Researcher: The target is an iron-sulfur cluster assembly accessory protein from Cyanobacterium.

Target sequence: MINLTQSAIAEIIRLKKSNSLSQSFLRIRINQGGCADLLYHLGFDEQISEGDRTFNHHEEIAIVVDEQSYNYVQDLVIDYAEDLMGGSFQYQNPQAENHCNCGISFSLASN

Starting minibinder: NPRYYEYKKYQYEKLVELVRRAGIPDDAELLAFVEHRNNFGLDRLLDRFEEVFGEVLTEEEYDERFEELMELRLNLMMERIEEMIEARRR

Computed backbone of the complex, before any changes:
């Protein structure tokens, strides 16, 4: 299950309202990045493709994950925190062996 | 607020330039960090600034505080990126 904290829910709703994205889906994607690392990408998307997995965690937030990325995020928790640089979404991923100090990159346990 | 757009663009360009000048062979993580913090972070900071100061300050005071905040934020972001660059070189 992909979970959003109360802080993440509040910020996603704020972003949707501020940018007129009420009809959009929260798209979660895992990209390859770094020398061997994986990157979380969070965005808003108006389209759903075949093979996408959808989750309705909150009545105003529909989450969409492509089939390839779903394998990395089944138990992901997304949080949001603020600091003097603004804010950022925070990721807690039980499948990750390590998280980078940047907060948006992770590695998997070795095979 | 048209100044917000200009400052968001300026900070993004400055931070991307910092990453690219480092010459790291695989800078995708650093660029993703810049994009993430600009897309989801800076807007929040600007909204907080407006909430606190938007009707309280004179136009001149507002401009001064806004410039100070933007400079502070840019410096903090650059410092964090330099730390990430340095860590990648080890």
């Amino acid at each position: 299950m992909i979970n959003l904290t109360q802080s993440a829910i509040a910020e996603i709703i704020r972003l949707k309202k501020s940018n007129s994205l009420s009809q959009s889906f929260l798209r979660i994607r895992i990209n390859q990045g770094g020398c061997a690392d994986l990157l979380y990408h969070l965005g808003f998307d108006e389209q759903i493709s075949e093979g996408d997995r959808t989750f309705n965690h909150h009545e105003e937030i529909a989450i969409v994950v492509d089939e390839q990325s779903y394998n990395y995020v089944q138990d992901l928790v997304i949080d949001y925190a603020e600091d003097l640089m603004g804010g950022s979404f925070q990721y807690q991923n039980p499948q990750a062996e390590n998280h980078c100090n940047c907060g948006i990159s992770f590695s998997l346990a070795s095979n | 607020n048209p100044r917000y757009y200009e400052y968001k663009k300026y900070q993004y360009e400055k931070l991307v330039e910092l990453v690219r000048r480092a010459g790291i062979p695989d800078d995708a993580e650093l660029l993703a960090f810049v994009e993430h913090r600009n897309n989801f972070g800076l807007d929040r900071l600007l909204d907080r600034f407006e909430e606190v100061f938007g009707e309280v300050l004179t136009e001149e005071e507002y401009d001064e505080r806004f410039e100070e905040l933007m400079e502070l934020r840019l410096n903090l972001m650059m410092e964090r990126i330099e730390e990430m660059i340095e860590a990648r070189r080890r």

Every structure and effect on binding here comes from computation, not experiment.

What do D26T and R73E do?

Modeller: They are expected to hurt badly, leaving no reliable binding pose. Binder Asp26 only grazes target Gly34, but Arg73 rests against target Met85 and hydrogen-bonds to its backbone. Glutamate cannot donate that bond, which may matter.

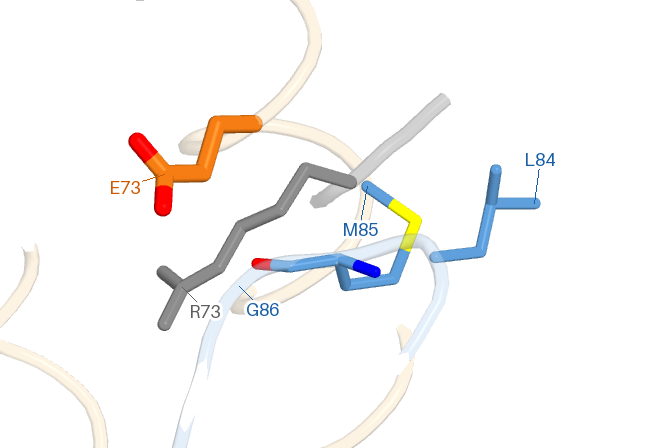
R73E beside target Leu84, Met85 and Gly86, with the old side chain gray, the new one orange and target residues blue, as in all close-ups. Each close-up shows one of several predicted models, with close polar atoms joined by dashes; the description keeps to bonds found in a majority of the models.

Researcher: And D26L, F40N and L42R on the starting design?

Modeller: These are expected to hurt. The binder docks differently, and none of the new residues keeps a steady contact. Its Phe40 normally nestles against target Leu15, Leu42 and Phe89, a greasy patch that probably suits small, polar asparagine poorly.

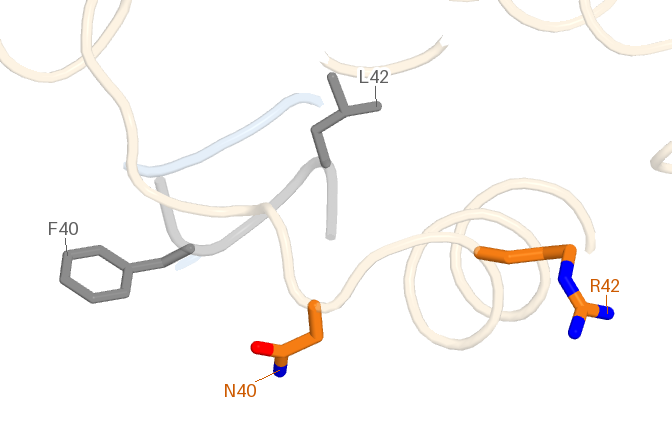
F40N and L42R, with the old binder laid onto the new pose.

Researcher: What about D26N, A28D and F33Y?

Modeller: The trio is expected to help, and becomes the parent. Binder Asn26 stays peripheral. Where Ala28 brushed target Leu39, Asp28 meets target Gly33 and hydrogen-bonds to the Gly34 backbone. Binder Tyr33 keeps the ring contact with target Cys102. The added loop contacts may contribute, though no mutation is isolated.

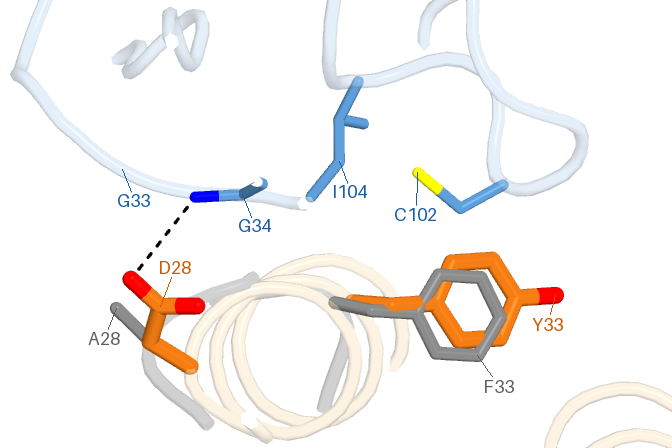
F33Y and A28D near target Gly33, Gly34, Cys102 and Ile104.

Researcher: How does that parent take N26S and M84V?

Modeller: A large expected hurt, with no dependable pose, so the parent stays. Binder Asn26 hardly reaches the target, while Met84 lies against target Cys102. Short, branched valine may fail to reach it, and also favors helices less.

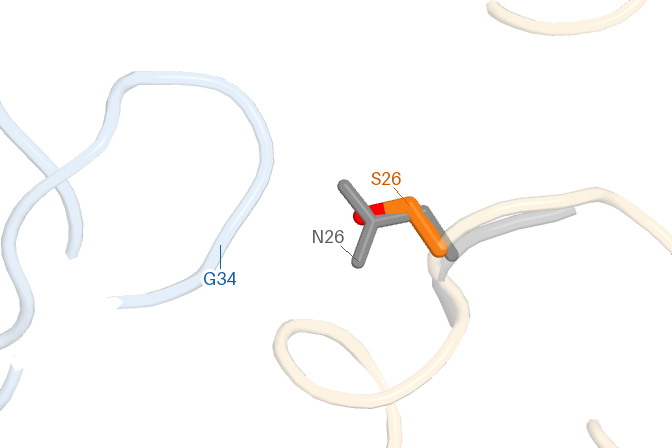
N26S beside target Gly34.

Researcher: Suppose we make G41D, R44N and L76V.

Modeller: They are expected to hurt greatly, and the docking becomes uncertain. Binder Gly41 sits near target Gly86 and Gly87, perhaps with little room for a side chain. Binder Arg44 forms salt bridges with target Glu11 and Glu82, and binder Leu76 touches target Leu84 and Met85. Any of these changes could be responsible.

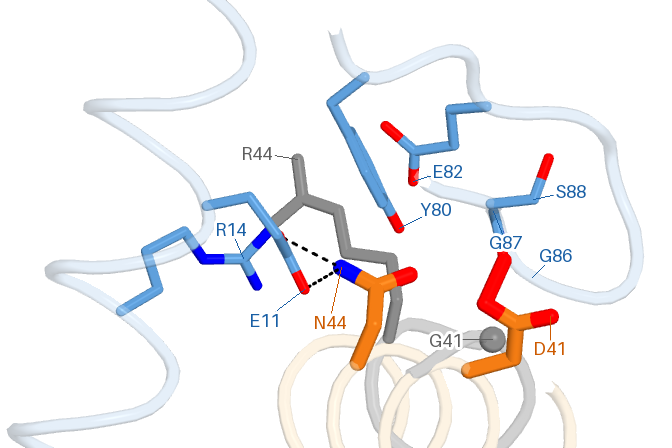
R44N and G41D among target Glu11, Arg14, Tyr80, Glu82, Gly86 and Gly87.

Researcher: What happens with A32F and F40W?

Modeller: The pair is expected to hurt. Binder position 32 trades target Leu39 for His41 and Ile104. Trp40 fills the hydrophobic patch, also reaching target Gly43 and Phe44, but loses the backbone bond to Tyr80. Binder His36 loses its bond to the target's Phe89 backbone too, suggesting the extra bulk displaces the helix.

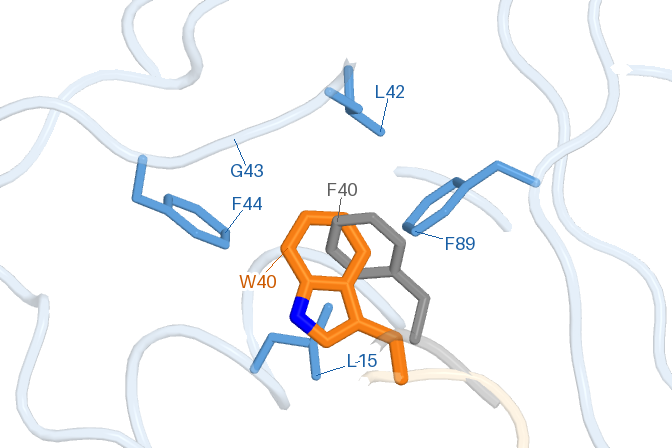
F40W against target Leu15, Leu42, Gly43, Phe44 and Phe89.

Researcher: And H36Q with R44W?

Modeller: This step is also expected to hurt. Binder Gln36 bonds to the backbone of target Tyr40 instead of Phe89. Trp44 still lies against target Glu11, Tyr80 and Glu82, but cannot form salt bridges, and binder Arg48 loses its own to Glu82. Shape alone may be insufficient beside these acids.

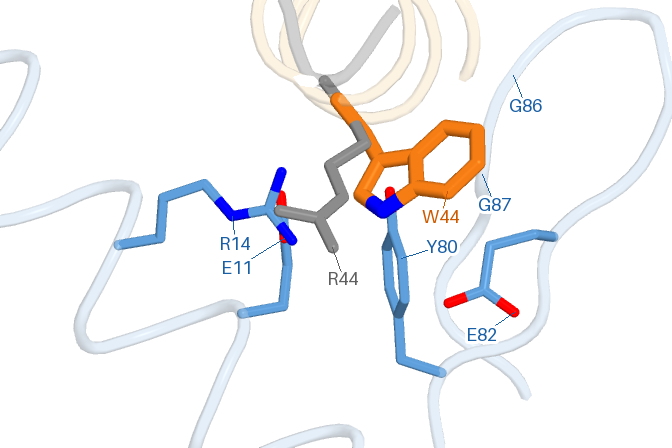
R44W near target Glu11, Arg14, Tyr80 and Glu82.

Researcher: How do G41S and D43E fare?

Modeller: They are expected to hurt severely. Neither new residue holds a steady contact, so binder Asp43's salt bridge to target Arg14 disappears. Binder Phe40 also leaves target Leu15, Leu42 and Tyr80. Even serine may crowd position 41, though the longer acid could be responsible instead.

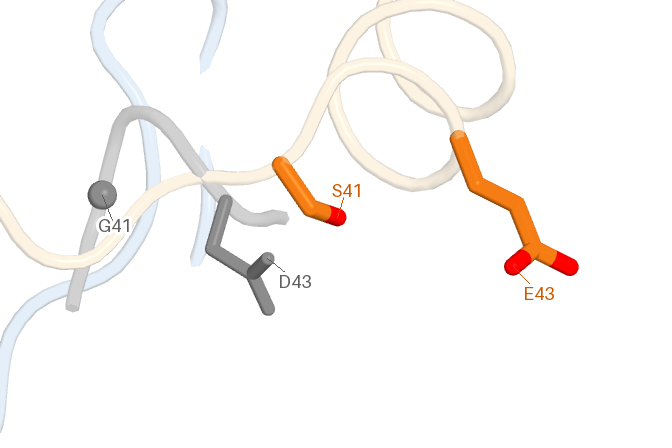
G41S and D43E, with the old binder laid onto the new pose.

Researcher: What of H36K, R44D and R73L?

Modeller: The expected hurt is large, and no convincing complex forms. The binder gives up the side chains that bond to the backbones of target Phe89 and Met85. Asp44 would also face target Glu11 and Glu82, plausibly turning attraction into repulsion.

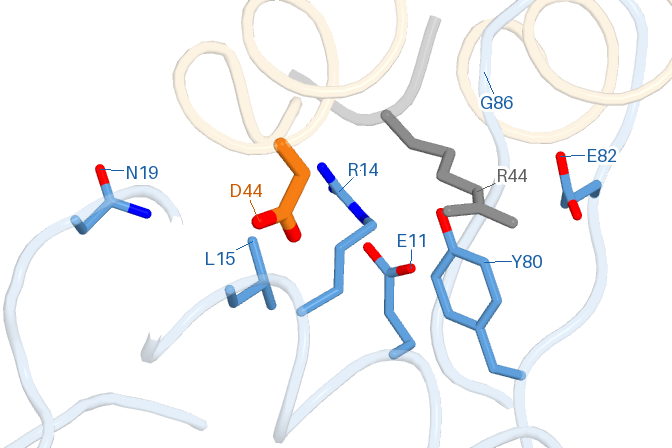
R44D laid onto the earlier pose, near target Glu11, Arg14, Tyr80 and Glu82.

Researcher: Next, D28S and R48H?

Modeller: Predicted binding is essentially unchanged, and the parent stays. Binder Ser28 keeps the hydrogen bond to target Gly34, while His48 loses the salt bridge to target Glu82. That bridge looks dispensable, unless other shifts compensate, such as binder Glu29's new bond to target Ser105.

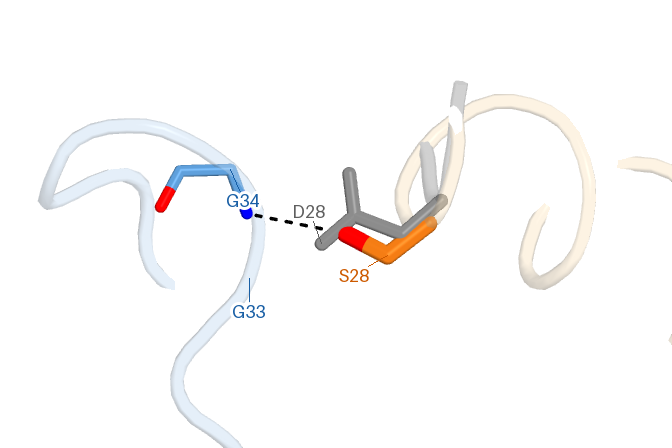
D28S beside target Gly33 and Gly34.

Researcher: What do Y33A and R73M give?

Modeller: They are expected to hurt a great deal, with no trustworthy pose. Alanine removes the binder's ring from target Cys102. Methionine preserves much of Arg73's length but cannot donate its hydrogen bond to the target's Met85 backbone. Either loss could matter.

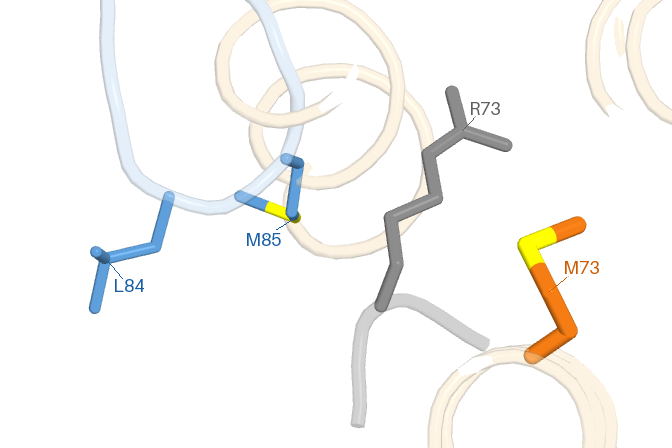
R73M laid onto the earlier pose, beside target Leu84 and Met85.

Researcher: And D47S with M84L?

Modeller: This combination is expected to help, making it the new parent. Binder Ser47 hydrogen-bonds to target Arg14 in place of a salt bridge. Binder Leu84 keeps target Cys102 and adds Asn101. Leucine may fit that loop more snugly, but the credit cannot be divided.

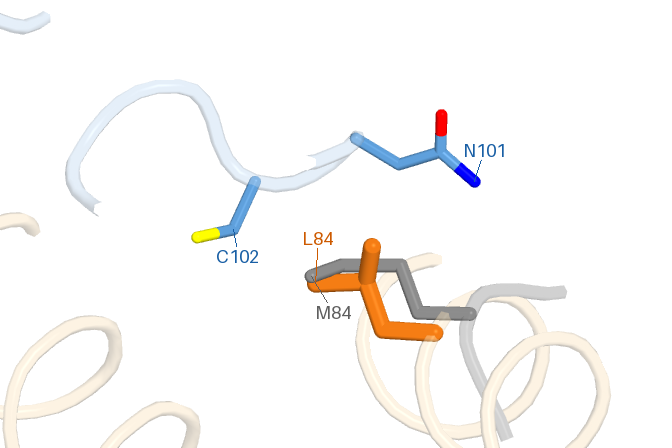
M84L against target Asn101 and Cys102.

Researcher: From there, A32Q, R37W and S47A?

Modeller: Expect them to hurt heavily, as the binder finds no clear placement. Its Arg37 pairs with target Asp83 and bonds to the Gly87 backbone, and tryptophan is unlikely to replace both roles. Ala47 cannot hydrogen-bond to target Arg14, and Gln32 adds bulk near target Leu39 and Ile104.

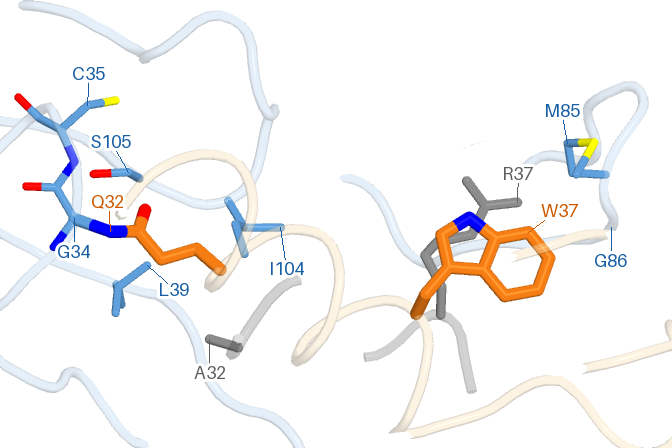
R37W and A32Q near target Leu39, Met85, Gly86 and Ile104.

Researcher: How about E29L, R37K and L45A?

Modeller: These too are expected to hurt badly, leaving the pose unresolved. Binder Glu29 bonds to the target's Cys35 backbone, which leucine's side chain cannot do. Lys37 retains the charge but lacks arginine's broad hydrogen-bonding group, and Ala45 may fall short of target Gly86.

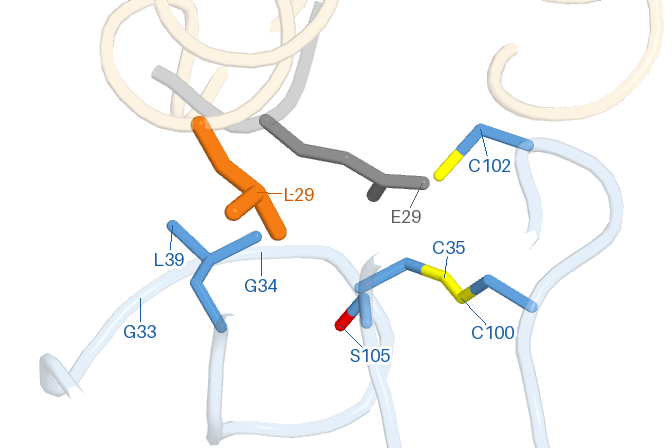
E29L laid onto the earlier pose, near target Gly34, Cys35, Cys102 and Ser105.

Researcher: What comes of E29D and R80D?

Modeller: They are expected to help greatly, and are carried forward. Binder Asp29 keeps target Gly34, Cys35, Cys102 and Ser105 but drops Leu39, Cys100 and the Cys35 hydrogen bond. Binder position 80 swaps a bond to the target's Asn101 backbone for contact with Met85. Binder Tyr33 and His36 now reach target Ile104. Shorter side chains may let the helices settle better, though these contacts hardly explain so large a gain.

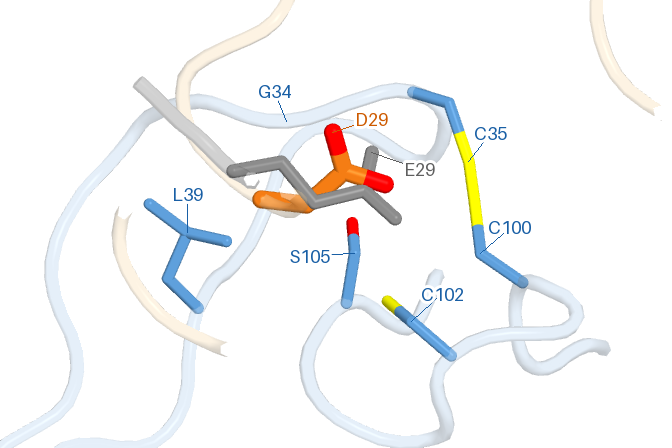
E29D among target Gly34, Cys35, Leu39, Cys100, Cys102 and Ser105.

Researcher: And F40V, R44N and S47W on this parent?

Modeller: A large hurt is expected. Binder Val40 touches target Tyr80 and Phe89 but misses Leu15 and Leu42. Asn44 hydrogen-bonds to target Glu11, Tyr80 and Glu82, without a salt bridge. Trp47, like serine, rests against target Arg14. An underfilled patch and lost charge pairing are plausible causes.

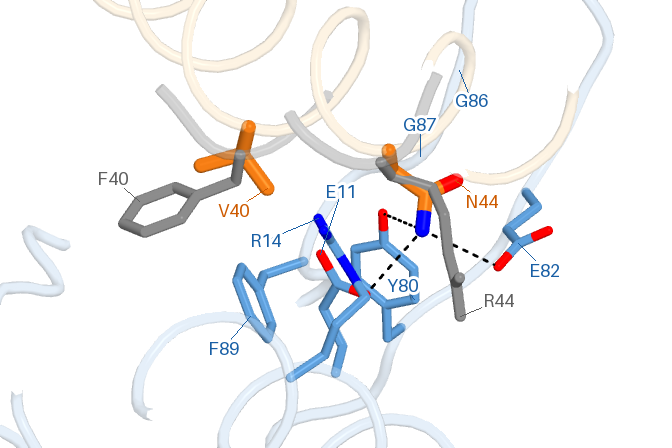
R44N and F40V near target Glu11, Tyr80, Glu82 and Phe89.

Researcher: What about D29R, F40Q and L76Q?

Modeller: They are expected to hurt sharply, and no credible pose emerges. Arginine may crowd the target's Gly34 and Cys35, while the glutamines put polar groups where the binder met hydrophobic target residues, including Phe89 and Met85.

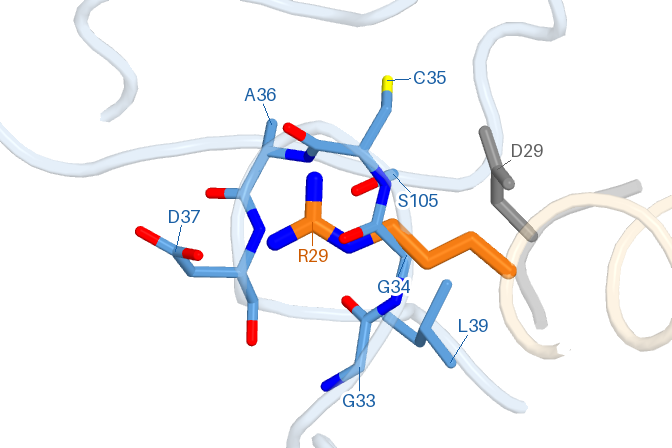
D29R laid onto the earlier pose, near target Gly34, Cys35, Asp37 and Ser105.

Researcher: Which design comes out best?

Modeller: The one carrying D26N, A28D, E29D, F33Y, D47S, R80D and M84L. Its modelled interface is confident, and it is predicted to bind far better than the start.

Final sequence: NPRYYEYKKYQYEKLVELVRRAGIPNDDDLLAYVEHRNNFGLDRLLSRFEEVFGEVLTEEEYDERFEELMELRLNLMMEDIEELIEARRR

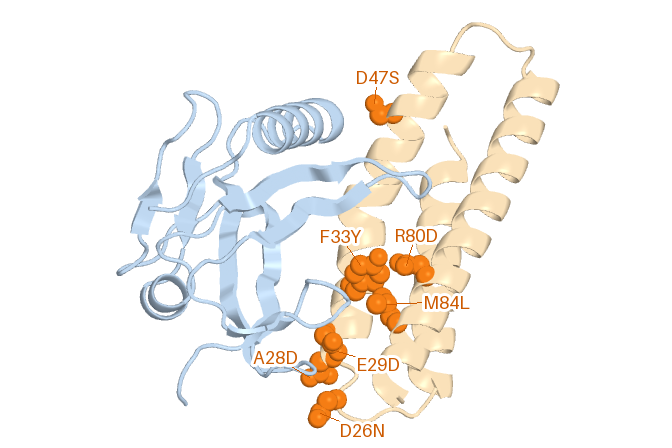
The final complex, with the target pale blue, the binder pale orange and side chains that differ from the start as orange spheres.

Researcher: So what does this target want from a binder?

Modeller: The predictions favor phenylalanine at binder position 40, against target Leu15, Leu42 and Phe89, with glycine beside it at 41. Around it they favor the binder's His36 bonding to the target's Phe89 backbone, Arg37 pairing with target Asp83, Asp43 with target Arg14, and Arg44 with target Glu11.

Target Met85 appears to want a hydrogen-bond donor, binder Arg73, and hydrophobic neighbors such as Leu76 and Met77. Near target Cys102, the favored binder has a short acid at 29, an aromatic ring at 33 and leucine at 84. Binder positions 28, 47 and 48 seem more tolerant.

Avoid resizing position 40 or making it polar, adding a side chain at 41, and removing the arginines at 37, 44 and 73. Since mutations always come in groups here, each preference remains an inference.